Reworking a nanobody against a bacterial ABM domain protein

The target was a bacterial ABM domain-containing protein: MVVLVAHAHIKPESLPAYLELATAMLAPSQAEEPCITYEFFQHPTDPNHIVFVEEWTTRAGLQDHFEMPHFKEFVKATAALVESSNIRIYEVAGHEDL

The starting binder was a nanobody of 121 residues: QVQLVESGGGLVQAGDSLRLSCAASGLTFSNYVMGWFRQAPGREREFVASILRSGFPLYGTDSVKGRFAISRDNAKNTMYLQMNSLKPEDTAVYYCAAAEYFSYDDDYDYWGQGTQVTVSS

Predicted starting complex, target first:
């Protein structure tokens, strides 16, 4: 299992467009078989700070997601809307629900 | 029934301007991404411009950027394409399209019948 955490800092004037495009990613990404969780959140005191939290069954499954048409279109459409971003992938041995 | 009806096409000379309109009915217009595509004879349909539900415009090529302006009026259920500094290479049938989600590809849910734009040198 892998967990992906992506931080994006959106240009202020571009936030409404970014949120619309990011929302459009939810359904097709969640429909991918290796997808466990696919969500994004807005920072409570910095509305231009968006965080994606994703869980995938395998690192290979996450790589397949990067090759999907909806992912490539998202990257293309949002490239000019983002000031900065960073992505971290965690390889995990397991999880526990409390 | 969803209907998209383009208008405003015609024959113009290079350097002229045209404004295309797309009137929509049978859908909740504000819930749709609206787009313009064009097809010249013997060529594949290409993306021209799209306007998101938020009103944010997206343009296809650099040759369109700065010359064309897409807009929408949700109160009139109408999308527009203002085309300035027209060139002979802009000659095509222009199609209005609507979808729930943006795409650069011609994978939209609803299409108009098209309006001819012809630019003479």
């Amino acid at each position: 299992m892998v967990v992906l955490v992506a931080h994006a800092h959106i240009k202020p004037e571009s936030l409404p467009a970014y949120l619309e495009l990011a929302t459009a990613m939810l359904a097709p990404s969640q429909a991918e078989e290796p997808c466990i969780t696919y969500e994004f959140f807005q920072h409570p005191t910095d509305p231009n700070h968006i965080v994606f939290v994703e869980e995938w069954t395998t690192r290979a499954g996450l790589q397949d997601h990067f090759e999907m048409p909806h992912f490539k279109e998202f990257v293309k459409a949002t490239a000019a809307l983002v000031e900065s971003s960073n992505i971290r992938i965690y390889e995990v041995a397991g999880h526990e629900d409390l | 029934q969803v209907q998209l009806v383009e208008s405003g096409g015609g024959l113009v000379q290079a350097g002229d301007s045209l404004r295309l309109s797309c009137a929509a009915s049978g859908l909740t217009f504000s819930n749709y991404v609206m787009g313009w595509f064009r097809q010249a004879p013997g060529r594949e349909r290409e993306f021209v411009a799209s306007i998101l539900r938020s009103g944010f415009p997206l343009y296809g090529t650099d040759s369109v950027k700065g010359r064309f302006a897409i807009s929408r009026d949700n109160a009139k259920n109408t999308m527009y394409l203002q085309m300035n500094s027209l060139k002979p290479e802009d000659t095509a049938v222009y199609y209005c399209a609507a979808a729930e989600y943006f795409s650069y590809d011609d994978d939209y849910d609803y299409w108009g019948q098209g309006t001819q734009v012809t630019v003479s040198s």

The site was a largely helical face of the target, with P16, A17, E20, L21 and A24 along one side and E73, K76, A77 and L81 along the other. Every structure and every statement about binding here comes from computer prediction, and none was measured. Residues are numbered sequentially along each chain, without an antibody numbering scheme.

At the start, the binder's CDR2 loop gathered around the target's E20: L52 lay against it, R53 formed a salt bridge, and both R53 and S54 made hydrogen bonds. The binder's F56 rested on A17 and L81, while CDR3 residues 101 to 105 spanned the face from A24 to K76. Each variant was compared with the baseline, the best design up to that point.

The first variant, S54→K/Y101→W, was a poorer predicted binder. The binder's S54 had sat against the target's P16 and hydrogen-bonded to E20, and Y101 had touched A24. Both replacements were larger and may have crowded the interface, but the variant could not be placed reliably on the target, and neither substitution could be singled out.

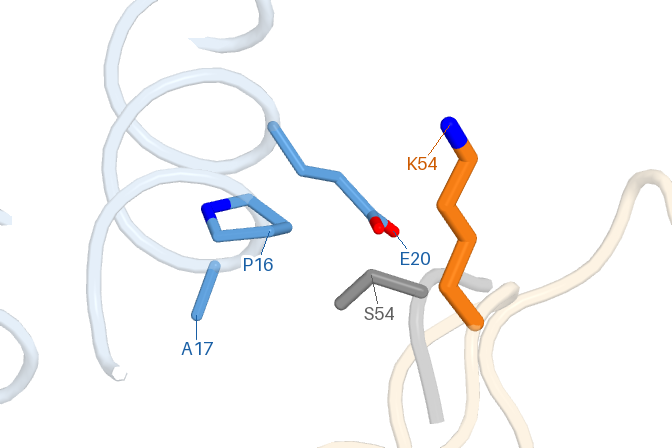
S54→K near the target's P16, A17 and E20, with the old side chain in gray, the new one in orange and target residues in blue. These views use one predicted model apiece and draw its polar contacts as dashes; the text follows the consensus of the predictions, so the two can differ.

With L52→D, in CDR2, predicted binding was reduced. The leucine had covered the target's A17, E20 and L21. No dependable pose emerged for the aspartate, which presumably gave up that nonpolar cover while bringing a negative charge close to E20.

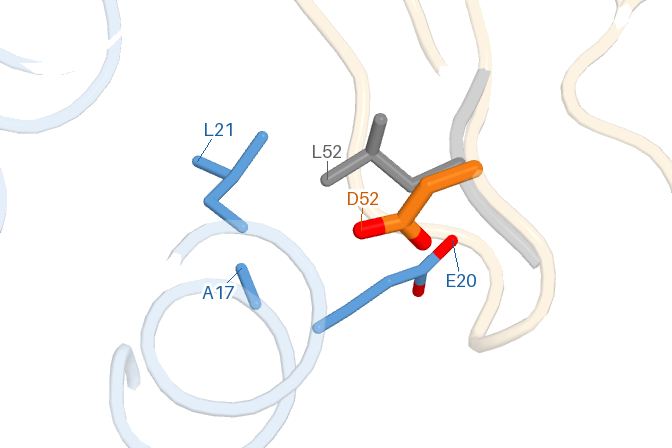
L52→D, overlaid on the earlier pose, with the target's A17, E20 and L21.

R53→G/F102→N was computed to be unfavorable, and the binder's position became uncertain. Glycine removed the side chain that had paired with the target's E20, and asparagine replaced a ring that had lain on L21 and A77. Either loss could have been responsible.

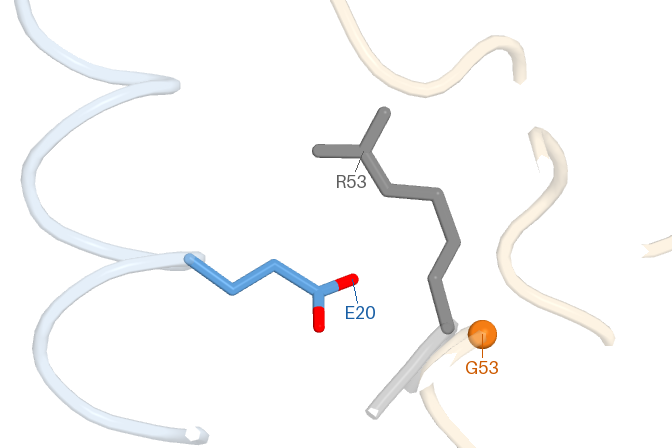
R53→G, overlaid on the earlier pose, with the target's E20.

When S54→K was tried alone, the modelled interface deteriorated and the pose was unresolved. A lysine next to the target's E20 might seem a natural charge match. The serine, however, had been tucked against P16 while hydrogen-bonding to E20, and a long side chain probably did not fit there.

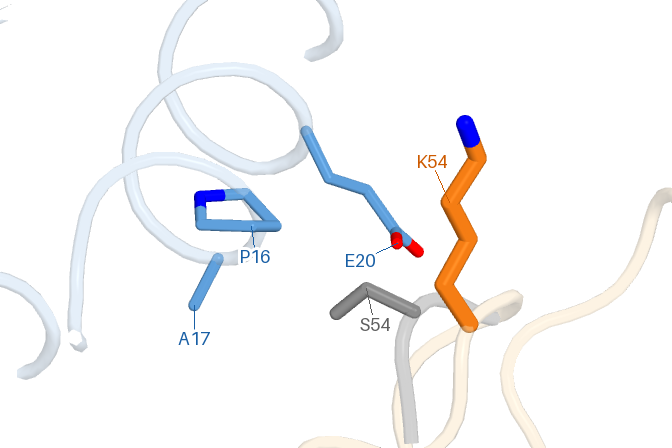
S54→K beside the target's P16, A17 and E20.

S54→Y also gave a poorer predicted binder, with no settled placement. Tyrosine kept a hydroxyl but carried it at the far end of a bulky ring. Together with the lysine result, this suggested that room was limited beside the target's P16 and E20.

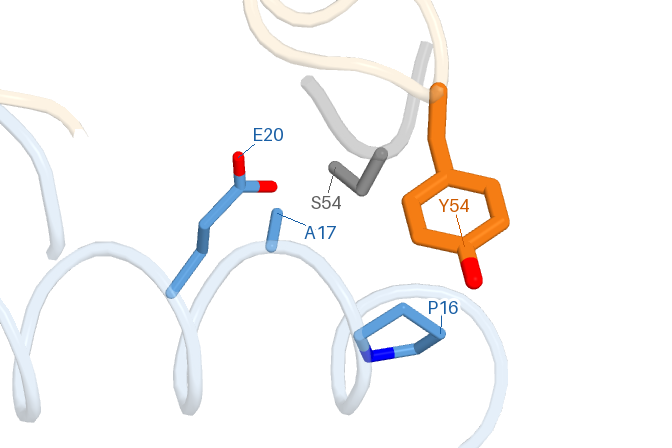
S54→Y beside the target's P16, A17 and E20.

Predicted binding fell with L52→V/Y101→W/S103→A. Valine shortened the side chain covering the target's A17 and L21, tryptophan added bulk near A24, and alanine removed the hydroxyl that had bonded to E73. Without a trustworthy pose, these effects could not be separated.

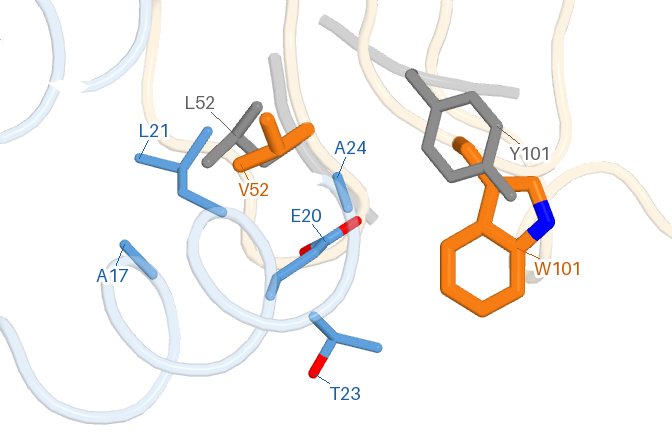
L52→V and Y101→W with the target's A17, E20, L21, T23 and A24.

S54→N/S103→D/Y104→L was computed to be unfavorable and yielded no clear binding geometry. Aspartate at 103 put an acid where serine had hydrogen-bonded to the target's acidic E73, a plausible source of repulsion. The variant also enlarged residue 54 and removed the ring that had rested on K76 and A77, so the cause remained open.

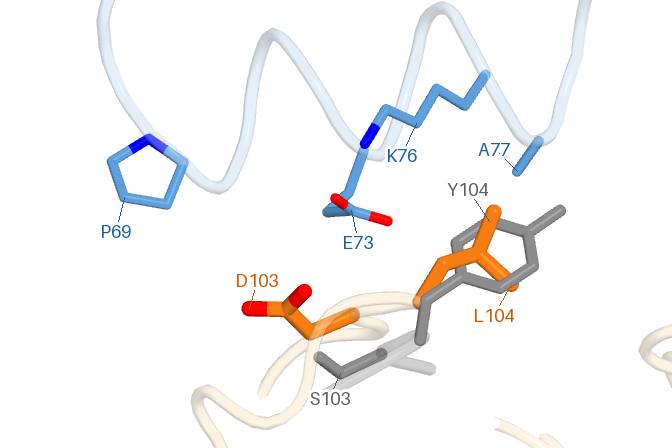
Y104→L and S103→D with the target's P69, E73, K76 and A77.

The modelled interface deteriorated with L52→F/R53→N/D105→N, and the pose was again in doubt. Neutralizing the binder's D105 should have eased its repulsion from the target's E73. Any such benefit may have been outweighed by the larger ring at 52 or by losing the salt bridge from R53 to E20.

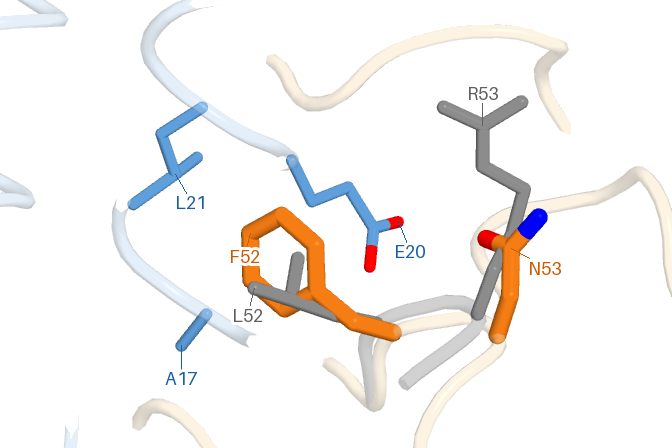
L52→F and R53→N, overlaid on the earlier pose, with the target's A17, E20 and L21.

Y104→F, in CDR3, improved predicted binding greatly and became the baseline. The tyrosine had lain on the target's K76 and A77, whereas the phenylalanine settled among A24, M25, H70, E73 and F74. The binder's R53 lost some of its packing against E20. Removing a single hydroxyl had thus moved the ring to a different spot, and the likely gain was fuller burial in a largely nonpolar pocket between the helices.

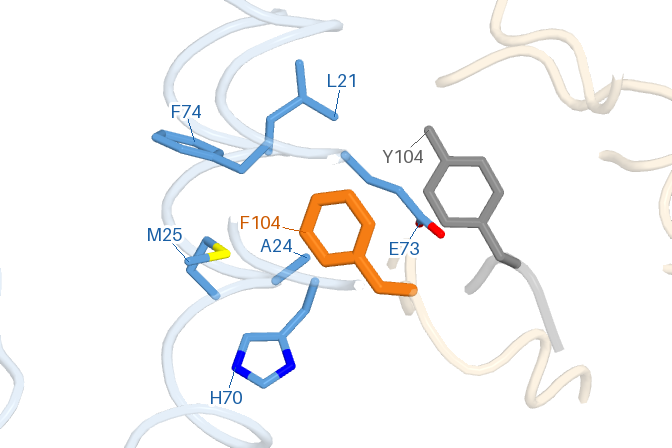
Y104→F, with the old binder overlaid on the new pose, among the target's L21, A24, M25, H70, E73 and F74.

S54→A/D105→Y was a better predicted binder and was carried forward. Alanine lost the serine's side-chain hydrogen bond to the target's E20 but kept the backbone one, along with contact to P16 and A17. The binder's D105 had by now no consistent partner, while tyrosine reached P28, P69 and H70 and hydrogen-bonded to both the backbone and side chain of H70. That added surface seemed the likelier source of the gain, though the substitutions came together. Elsewhere, the binder's L52 gained contact with A17, R53 with E20, and F104 with L21.

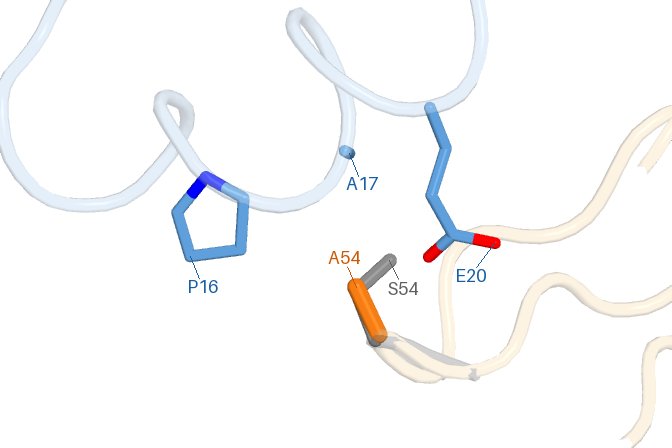
S54→A beside the target's P16, A17 and E20.

Y59→E/F102→D was computed to be strongly unfavorable, leaving no credible pose. The binder's Y59, in CDR2, had made no lasting contact with the target, but F102 had covered L21 and A24. Putting a charge on that nonpolar patch was probably costly, although an indirect effect of E59 could not be excluded.

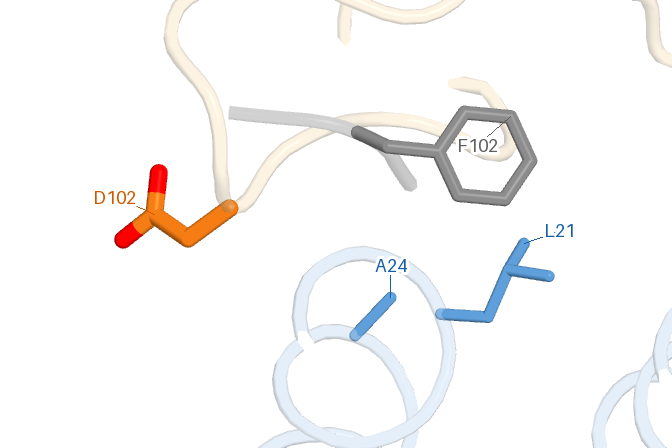
F102→D, overlaid on the earlier pose, with the target's L21 and A24.

With F56→M, predicted binding was essentially unchanged, and the baseline stayed as it was. Methionine kept the phenylalanine's contacts with the target's A17, L21 and L81 and also reached A77. This patch apparently accepted a flexible nonpolar chain about as readily as a ring.

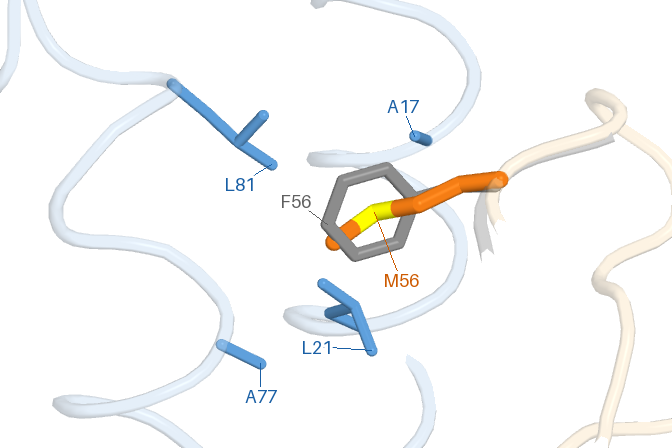
F56→M against the target's A17, L21, A77 and L81.

The modelled interface improved with V33→A/F56→M, which became the baseline. Methionine made the same contacts as in the preceding variant, where it had been neutral, so the difference pointed to V33→A in CDR1, alone or in concert with M56. Both valine and alanine only grazed the target's E20, and the contacts did not explain the gain.

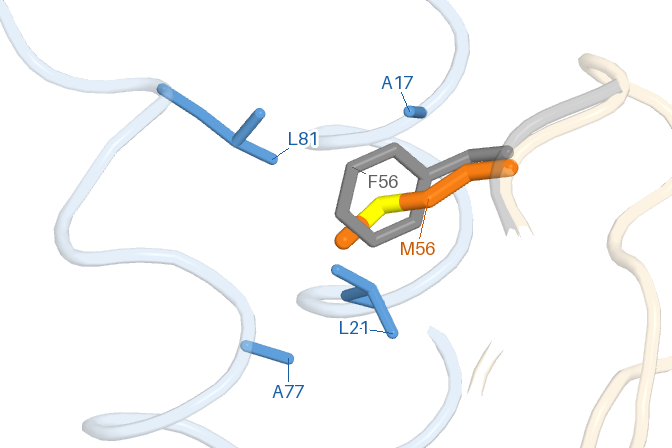
F56→M, in the variant also carrying V33→A, with the target's A17, L21, A77 and L81.

M56→L/F102→L/F104→Y was a much poorer predicted binder, with no reliable placement. It altered the binder's main nonpolar contacts all at once: M56 by the target's A77 and L81, F102 on L21 and A24, and F104 in the pocket by M25 and F74. The leucines may have fitted less well, or the added hydroxyl may have interfered, and this variant could not say which.

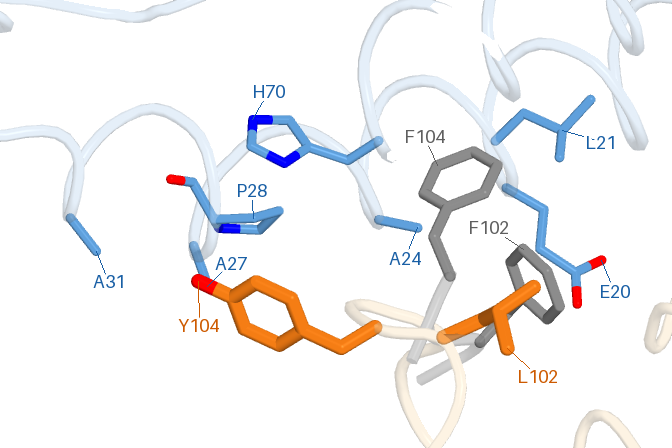
F104→Y and F102→L with the target's E20, L21, A24, A27, P28, A31 and H70.

The double reversion M56→F/Y105→D reduced predicted binding. Phenylalanine touched the same target residues as methionine had, but aspartate lost the packing on P28, P69 and H70 and the hydrogen bonds to H70. Since the exchange at 56 had been neutral on its own, this supported Y105 as a real contributor in the models.

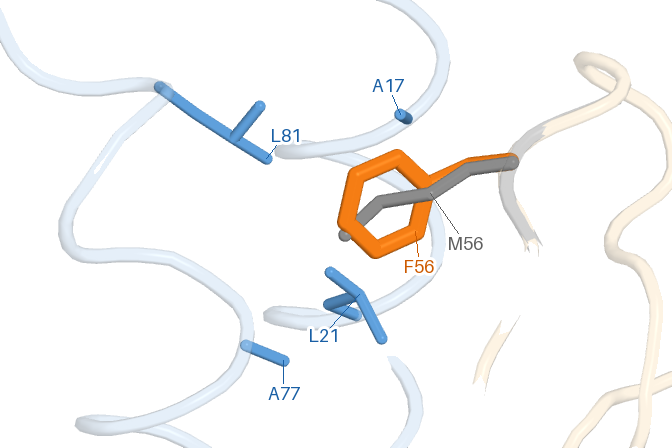
M56→F against the target's A17, L21, A77 and L81.

R53→K/Y101→I/F104→Y was computed to be favorable and became the baseline. Lysine kept the backbone hydrogen bond and packing with the target's E20, without the salt bridge. Isoleucine brushed T23 and A24, where Y101 had no longer held a contact. Tyrosine at 104 stayed in the phenylalanine's pocket and added a hydrogen bond to the backbone of L21.

No single substitution could be credited, but the pocket evidently could house a hydroxyl, given a partner for it. The earlier benefit of phenylalanine may therefore have come from where the ring settled, and the leucines at 56 and 102 became the likelier suspects in their variant.

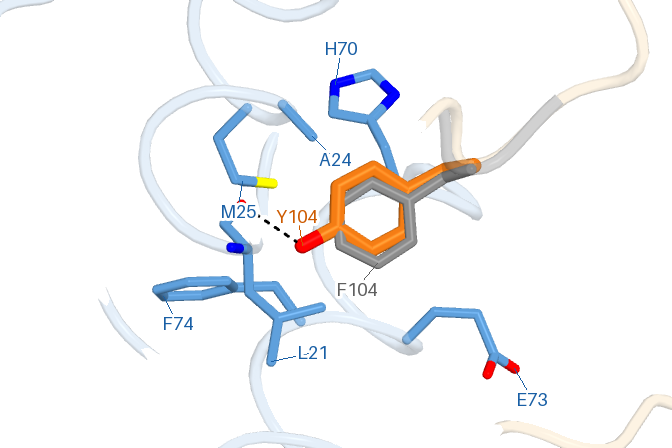
F104→Y among the target's L21, A24, M25, H70, E73 and F74.

With A33→N/A54→Y/Y105→N, the modelled interface deteriorated sharply and the pose became indeterminate. Asparagine enlarged residue 33 near the target's E20, tyrosine brought bulk back beside P16, and residue 105 lost the ring that had met P69 and H70. Each ran against an earlier trend, though their shares were unknown.

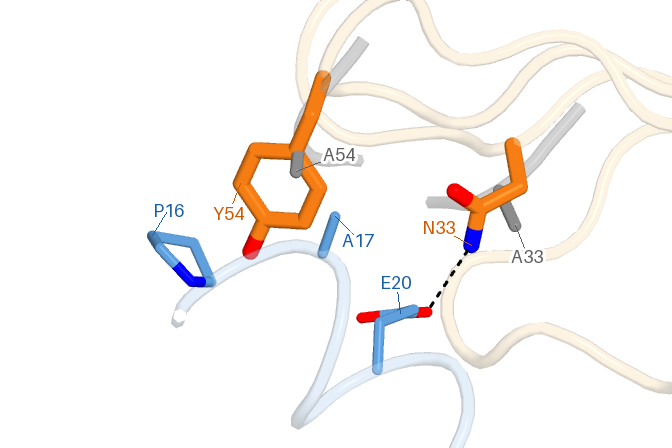
A54→Y and A33→N with the target's P16, A17 and E20.

The best design overall carried V33→A/R53→K/S54→A/F56→M/Y101→I/D105→Y, with residue 104 back at its original tyrosine but in a new location. It was a far better predicted binder than the start, and its interface was modelled with confidence.

Its sequence was: QVQLVESGGGLVQAGDSLRLSCAASGLTFSNYAMGWFRQAPGREREFVASILKAGMPLYGTDSVKGRFAISRDNAKNTMYLQMNSLKPEDTAVYYCAAAEIFSYYDDYDYWGQGTQVTVSS

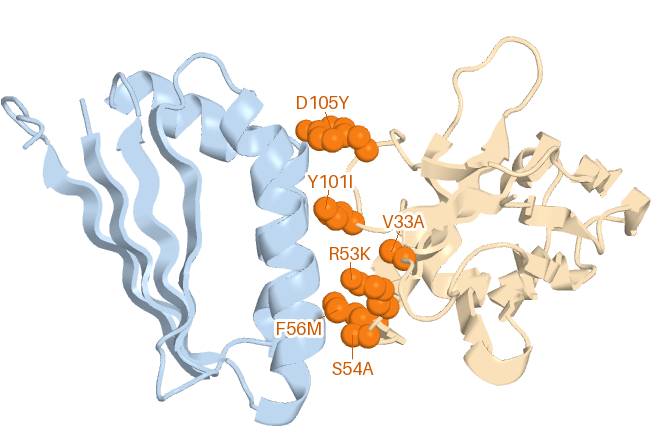
The final complex, with the target in pale blue, the binder in pale orange and side chains that differ from the start as orange spheres.

For this target, the predictions favored nonpolar cover over L21 and its neighbors, supplied by the binder's L52, F102 and methionine or phenylalanine at 56. They favored an aromatic ring at 104, either phenylalanine or tyrosine, seated among the target's A24, M25, H70, E73 and F74, and a tyrosine at 105 reaching P69 and H70. The target's E20 was best held by backbone hydrogen bonds from binder residues 53 and 54, with a long basic side chain at 53 and a small one at 54; the salt bridge appeared dispensable. Alanine was preferred at 33.

The predictions argued against bulk at 54, an acid at 52 and, less directly, an acid at 105 or the loss of the ring at 102.